# Side-chain replacements in a minibinder against a phage tail assembly chaperone

The target was a phage tail assembly chaperone protein (E, or 41 or 14) from Faunimonas pinastri, possibly a single domain of it. Its site combined a largely nonpolar helix face with strands and loops bearing both hydrophobic and charged residues.

Target sequence: MPENDTAVTAEAVGDGKLRVKLKRPVEGPNGEIAELVFREPTGADIQRHGNPVNLDLINGDPKISYEAKAMTAMLSALANVPPFVIGRITASDWNTCALAISGFFLPDMRS

The 75-residue starting minibinder faced this site mainly through three strands.

Starting sequence: SEEEELKKVVRVRAYPSKKSGKALVIFVTENGYAEAETVTEKAAKRIIKEARERILTLKEFRELIEEIVEEDKQQ

Predicted structure:
């Protein structure tokens, strides 16, 4: 793993995972959860849960939106937590998580 | 929060909409906090260029965006 980028990059740095600290920790099956750690998704995750992100670049200003059921399932799968955990986080924390992982599902605009 | 503002921005991506002339810029800090801003495509290119050249804290990055957006409004 690179220790540090020599320039700021459009890609995540580190072990390929995204760590999101919850503003409000929640109770999980094995105690309090204060942080969710998301692995990078594969095509199989999309096949199983659907594509959770919609990006509208056509109708007015660019907008990102989520398929809420698919995104909840995806957050659960990528963080390896039961769905009820995702259901218990605040709406603010849910949206932070969704936005943080959105880049995994969007085409790389650099190519 | 003030603690969050000190975190480094480690991921910046822009998604242009050619019809609108705008782009959605999504940026993520080292601890996973994420924000999105809709700016002009010109502003997004400057933001990405700056993000590639140096590492900024979230506070510095927000200030950069505000400066770029304000300059863009005056054209």
């Amino acid at each position: 793993m690179p220790e540090n980028d020599t320039a700021v990059t459009a890609e995540a740095v580190g072990d390929g995972k995204l760590r999101v600290k919850l503003k409000r920790p929640v109770e999980g099956p094995n105690g309090e959860i204060a942080e969710l750690v998301f692995r990078e998704p594969t095509g199989a995750d999309i096949q199983r849960h659907g594509n959770p992100v919609n990006l509208d670049l056509i109708n007015g200003d660019p907008k990102i939106s989520y398929e809420a059921k698919a995104m909840t399932a995806m957050l659960s799968a990528l963080a390896n937590v039961p769905p009820f955990v995702i259901g218990r986080i605040t709406a603010s924390d849910w949206n932070t998580c969704a936005l943080a992982i959105s880049g995994f599902f969007l085409p790389d605009m650099r190519s | 929060s003030e603690e969050e503002e000190l975190k480094k921005v480690v991921r910046v991506r822009a998604y242009p909409s050619k019809k609108s002339g705008k782009a959605l810029v999504i940026f993520v800090t080292e601890n996973g906090y994420a924000e999105a801003e809709t700016v002009t495509e010109k502003a997004a290119k400057r933001i990405i260029k700056e993000a590639r050249e140096r590492i900024l804290t979230l506070k510095e990055f927000r200030e950069l965006i505000e400066e770029i957006v304000e300059e863009d409004k005056q054209q």

All structures and binding outcomes here were computed, and none was measured experimentally. Each variant was made from, and compared with, the best design so far, called the template. Target residues are labelled as such; all others belong to the binder.

## Val12Ile and Ser17Met

In the first strand, Val12 grazed target residues 8–10, while Ser17 hydrogen-bonded to the backbone of target Leu57 and lay against target Pro62. Computed binding went down, and no reliable pose emerged. Losing the serine hydroxyl may have contributed.

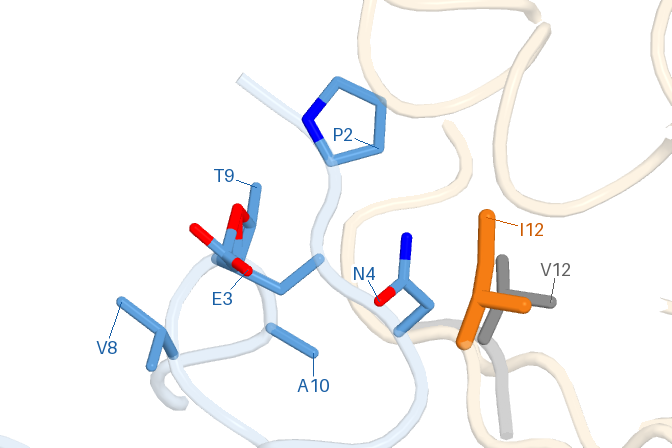
Val12Ile near target Val8, Thr9 and Ala10, with the old side chain gray, the new one orange and target residues blue. Only one of the repeated predictions is pictured each time, with dashes for its possible hydrogen bonds; the discussion ignores those that don't recur across predictions.

## Val10Lys, Ala34Phe and Ala51Lys

Val10 skimmed the target around Glu11, third-strand Ala34 sat against target Leu99 and Ala100, and helical Ala51 met target Val8. The predicted effect was negative. The binder could not be placed confidently, perhaps because phenylalanine crowded the target helix.

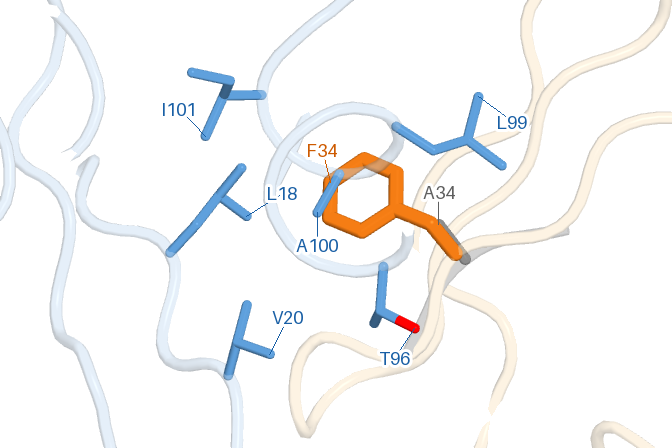
Ala34Phe overlaid on the template's pose, near target Leu99 and Ala100.

## Arg11Leu, Ser17Leu and Gly32Leu

Arg11 contacted target Glu11, while Ser17 and Gly32 hydrogen-bonded to the backbones of target Leu57 and Arg19, respectively. The leucines were predicted to diminish binding. The pose was uncertain, and disruption of either hydrogen bond was a plausible cause.

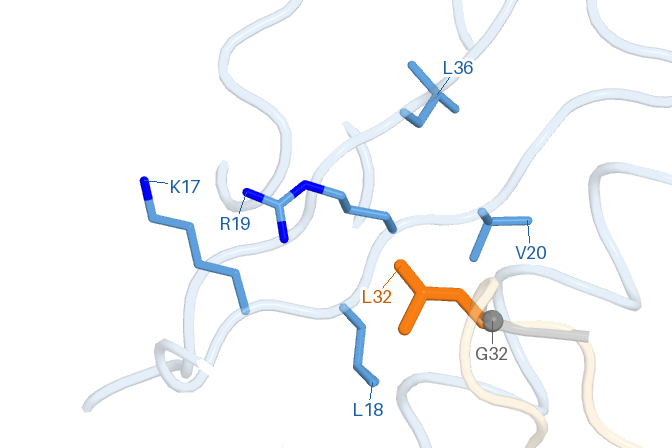
Gly32Leu overlaid on the template's pose, near target Leu18 and Arg19.

## Ala14Leu, Ala23Leu and Val28Met

These strand residues lightly touched target Met109, Pro62 and Ala100, respectively. Enlarging them was predicted to destabilize the complex. No dependable pose remained to show why, though the added bulk may have distorted the sheet.

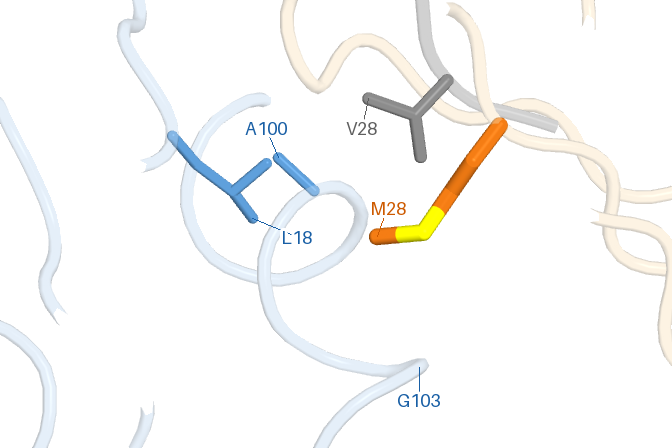
Val28Met near target Leu18, Ala100 and Gly103.

## Arg11Ala, Tyr15Met and Ala23Ile

Arg11 met target Glu11, Tyr15 rested on target Leu55 and Leu106, and Ala23 grazed target Pro62. Computed binding fell, leaving the pose unresolved. Removing an aromatic ring from the leucine patch was one possible cause.

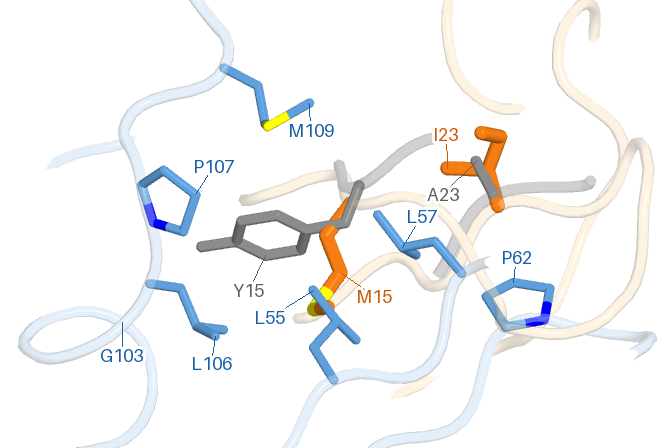
Tyr15Met and Ala23Ile overlaid on the template's pose, near target Leu55, Pro62 and Leu106.

## Ala34Ile and Arg52Tyr

Ala34 lay against target Leu99 and Ala100, and helical Arg52 brushed target Ala7 and Val8. The pair had a negative predicted effect and gave no reliable pose. Both variants enlarging Ala34 thus lost ground, suggesting limited room, although neither isolated that replacement.

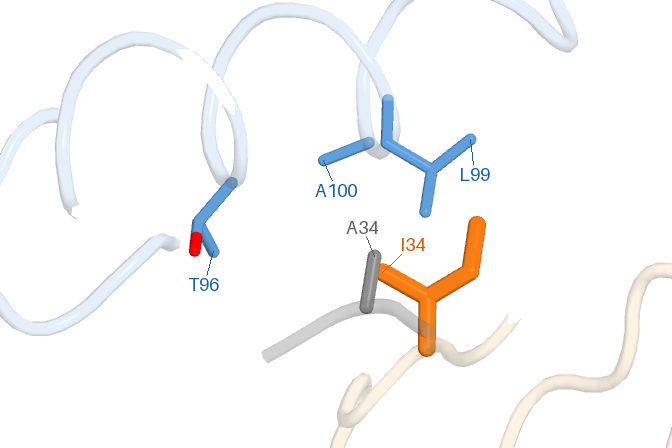
Ala34Ile near target Thr96, Leu99 and Ala100.

## Arg13Asn, Lys22Met and Arg54Val

Arg13 formed a salt bridge with target Glu11 and a hydrogen bond to the backbone of target Gly103. Lys22 paired with target Asp61, while loop residue Arg54 had no lasting contact. Computed binding was essentially unchanged, and the template stayed. Asn13 made only glancing contacts and Met22 lay against target Asp61, suggesting that neither salt bridge was indispensable.

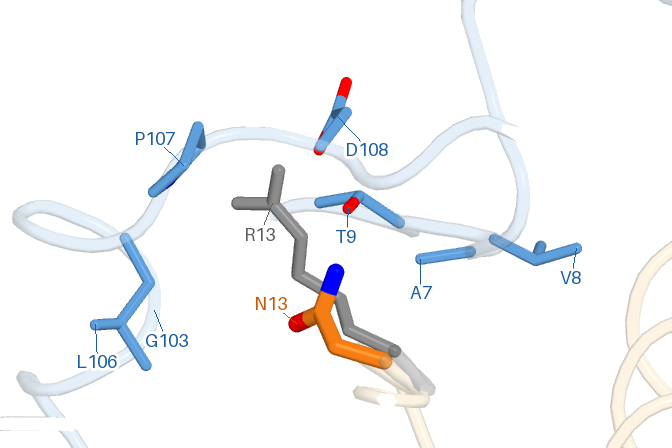
Arg13Asn near target Val8, Thr9 and Gly103.

## Val10Arg, Pro16Phe and Thr38Val

Val10 skimmed the target around Glu11, Pro16 contacted target Met109, and Thr38 met target Pro62. Computed binding went up, and this variant became the template. Arg10 grazed target Val8 and Thr9, Phe16 brushed target Leu57, and Val38 rested on target Asp61, while Leu24 lost contact with target Pro62. These contacts did not readily explain the gain; removing proline may have made the first strand more regular.

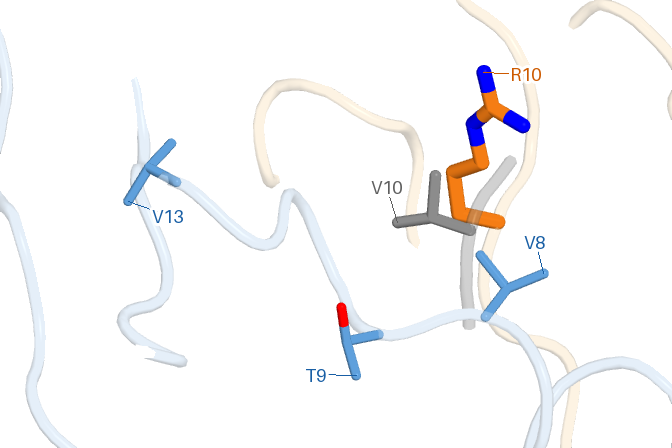
Val10Arg near target Val8, Thr9 and Val13.

## Arg11Phe and Tyr15Trp

Arg11 now grazed target Val8, Thr9 and Phe104. Tyr15 covered target Leu55 and Leu106 and hydrogen-bonded to the backbone of target Pro107. The replacements were predicted to diminish binding. Phe11 met target Ala12, and Trp15 kept the tyrosine's contacts while adding target Leu57 and Gly103. The pose shifted, so accommodating the rings may have compromised the fit elsewhere.

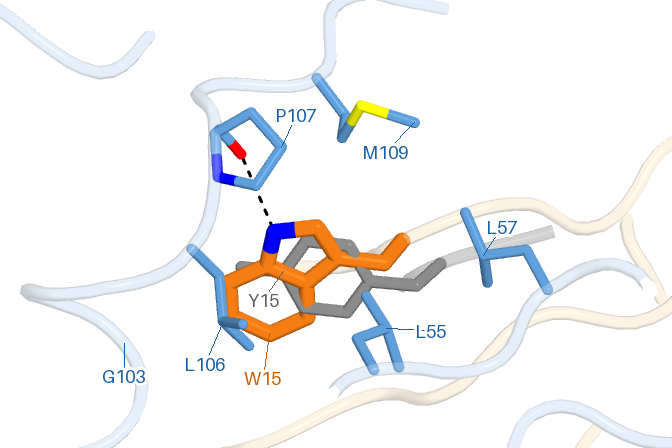
Tyr15Trp near target Leu55, Leu57 and Leu106.

## Arg11Ser and Ala36Glu

Arg11 made the same light contacts, and third-strand Ala36 touched target Leu99. This pair was predicted to stabilize the complex and was carried forward. Ser11 met target Glu11, while Glu36 retained the contact with target Leu99. The binder shifted, bringing Leu24 and Val38 against target Pro62 and Ile48 against target Val8. This reseating may have explained the gain.

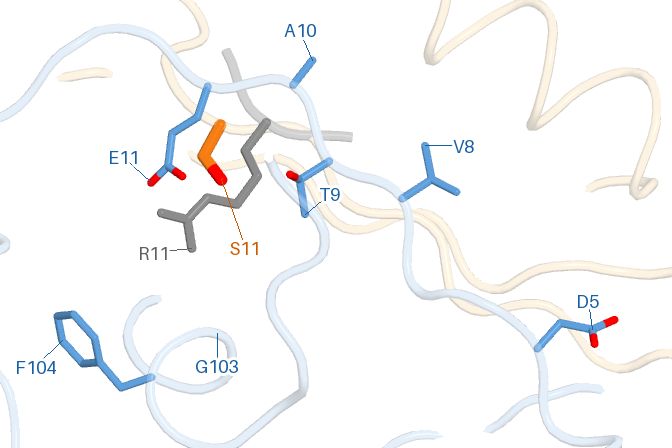
Arg11Ser near target Val8, Glu11 and Phe104.

## Lys22His and Gly32Gln

Second-strand Lys22 formed a salt bridge with target Asp61, and Gly32 shared a backbone hydrogen bond with target Arg19. Computed binding dropped sharply. His22 hydrogen-bonded to target Asp61, while Gln32 lay against target Leu18 and Arg19 without the backbone bond. Since an earlier variant had tolerated losing Lys22, disturbed backbone pairing at position 32 was the likelier cause.

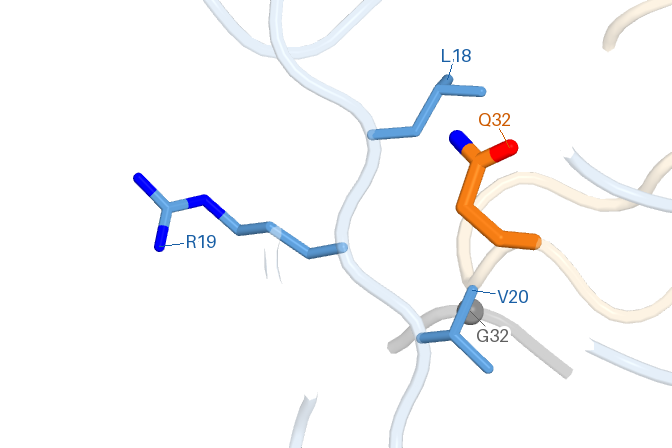
Gly32Gln near target Leu18, Arg19 and Val20.

## Asn31Asp, Tyr33Asp and Leu56Tyr

Loop residue Asn31 shared a backbone hydrogen bond with target Lys21, third-strand Tyr33 grazed target Thr96, and Leu56 had no persistent contact. The replacements were predicted to boost binding greatly, giving a new template. Asp31 kept the backbone bond, Asp33 formed a salt bridge with target Lys23, and Tyr56 stayed off the interface. The added negative charge probably suited the basic stretch of target Arg19, Lys21 and Lys23, although no replacement was tested alone.

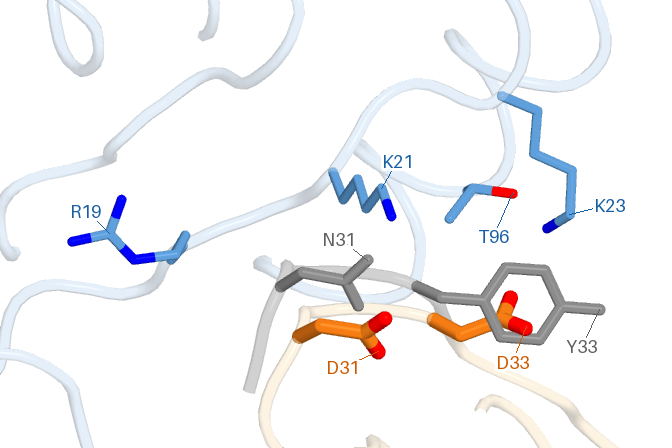
Asn31Asp and Tyr33Asp near target Arg19, Lys21 and Lys23.

## Val28Ile, Asp31Phe and Arg54Glu

Val28 rested on target Ala100, Asp31 paired with the backbone of target Lys21, and Arg54 lacked a steady partner. The predicted effect was strongly negative. Ile28 and Phe31 preserved those contacts, Glu54 made none, and Arg52 gained one with target Ala7, so contacts did not explain the loss. Removing negative charge beside the basic stretch may have mattered.

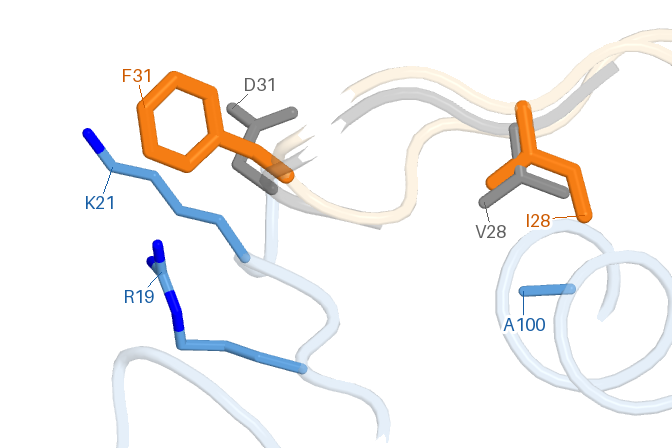
Asp31Phe and Val28Ile near target Arg19, Lys21 and Ala100.

## Asp33Ile, Glu37Ala and Ile55Lys

Asp33 paired with target Lys23, whereas Glu37 and Ile55 had no stable contacts. Computed binding went down. Ile33 only brushed target Thr96, and Lys22 lost its packing against target Asp61. A new salt bridge from Lys55 to target Glu11 apparently could not offset these losses.

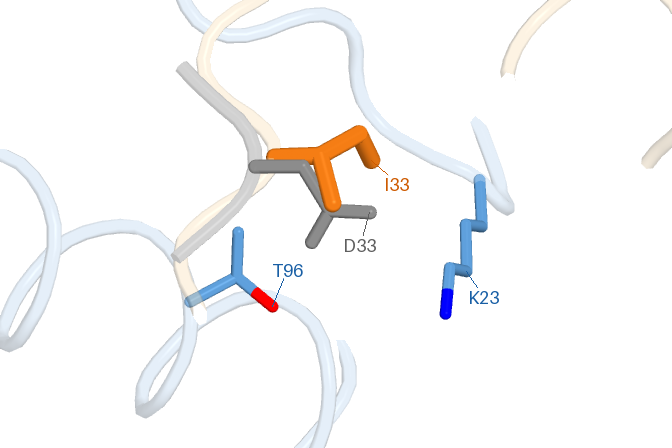
Asp33Ile near target Lys23 and Thr96.

## Val9Ala and Ile48Gln

Neither loop residue Val9 nor helical Ile48 touched the target consistently in this template. Replacing them was predicted to destabilize the complex severely. Gln48 grazed target Asp5 and Ala7, and Lys7 approached the like-charged target Lys21. That repulsion, or weaker hydrophobic packing within the binder, may have been responsible.

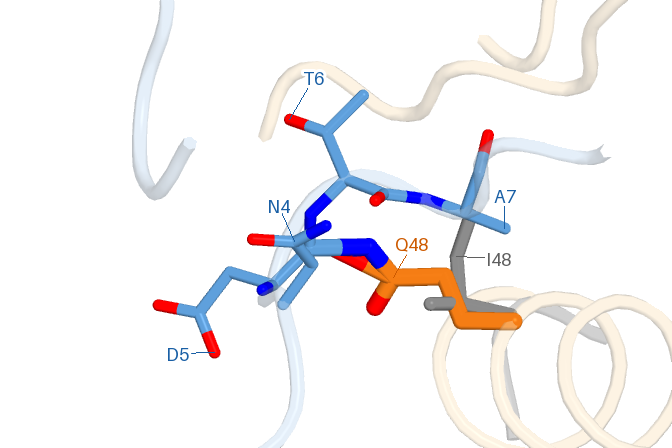
Ile48Gln near target Asp5 and Ala7.

## Tyr15Leu, Phe16Lys and Glu35Tyr

Tyr15 covered target Leu55 and Leu106, Phe16 lay against target Asp5, and Glu35 skimmed target Leu99. Computed binding fell steeply. Leu15 still reached the leucine patch, Lys16 hydrogen-bonded to the backbone of target Glu3, and Tyr35 remained peripheral. However, Ser17 lost its hydrogen bond and its packing with target Leu57 and Pro62, suggesting that this end of the strand had been unseated.

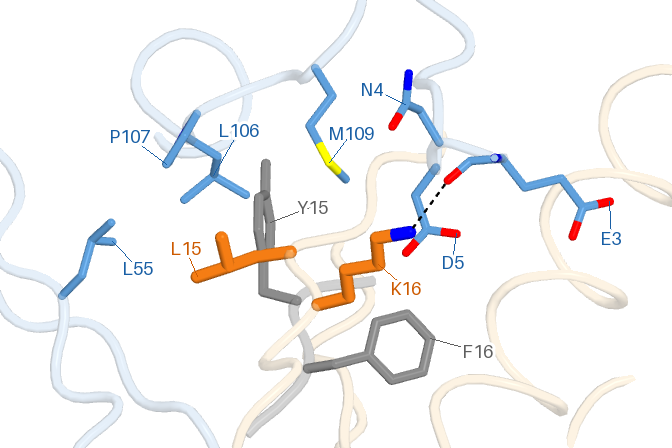
Tyr15Leu and Phe16Lys near target Glu3, Asp5, Leu55 and Leu106.

## The resulting design and the target's preferences

The best design carried Val10Arg, Arg11Ser, Pro16Phe, Asn31Asp, Tyr33Asp, Ala36Glu, Thr38Val and Leu56Tyr. Its computed binding was far above that of the start, and its interface was modelled with confidence.

Final sequence: SEEEELKKVRSVRAYFSKKSGKALVIFVTEDGDAEEEVVTEKAAKRIIKEARERIYTLKEFRELIEEIVEEDKQQ

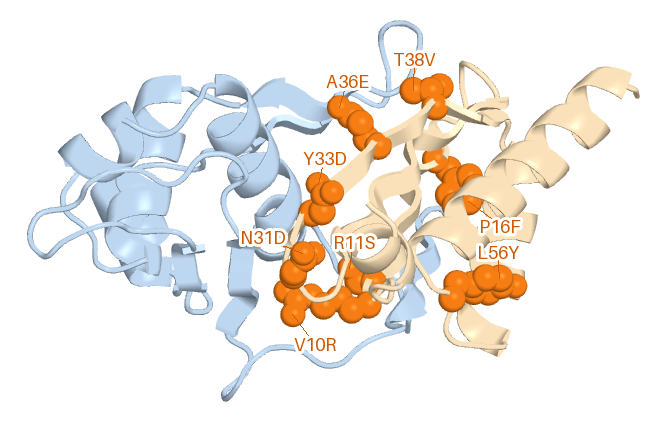
The final complex, with the target pale blue, the binder pale orange and side chains differing from the start as orange spheres.

Because replacements always came in groups, preferences at single positions remained inferences. The predictions favored an acidic edge against the target's basic stretch: Asp31 and Gly32 pairing with the backbones of target Lys21 and Arg19, and Asp33 reaching target Lys23. Over target Leu99 and Ala100, they favored nonpolar Ile26 and Val28 with a small Ala34, and accepted Glu36 alongside.

Elsewhere, the favored designs placed Tyr15 on target Leu55 and Leu106, a small hydrogen-bonding Ser17 at target Leu57, and Lys22 with hydrophobic Leu24 and Val38 around target Asp61 and Pro62. The predictions argued against enlarging positions 17, 28, 32 or 34, replacing Tyr15, removing the acids at 31 and 33, or making Val9 and Ile48 less hydrophobic.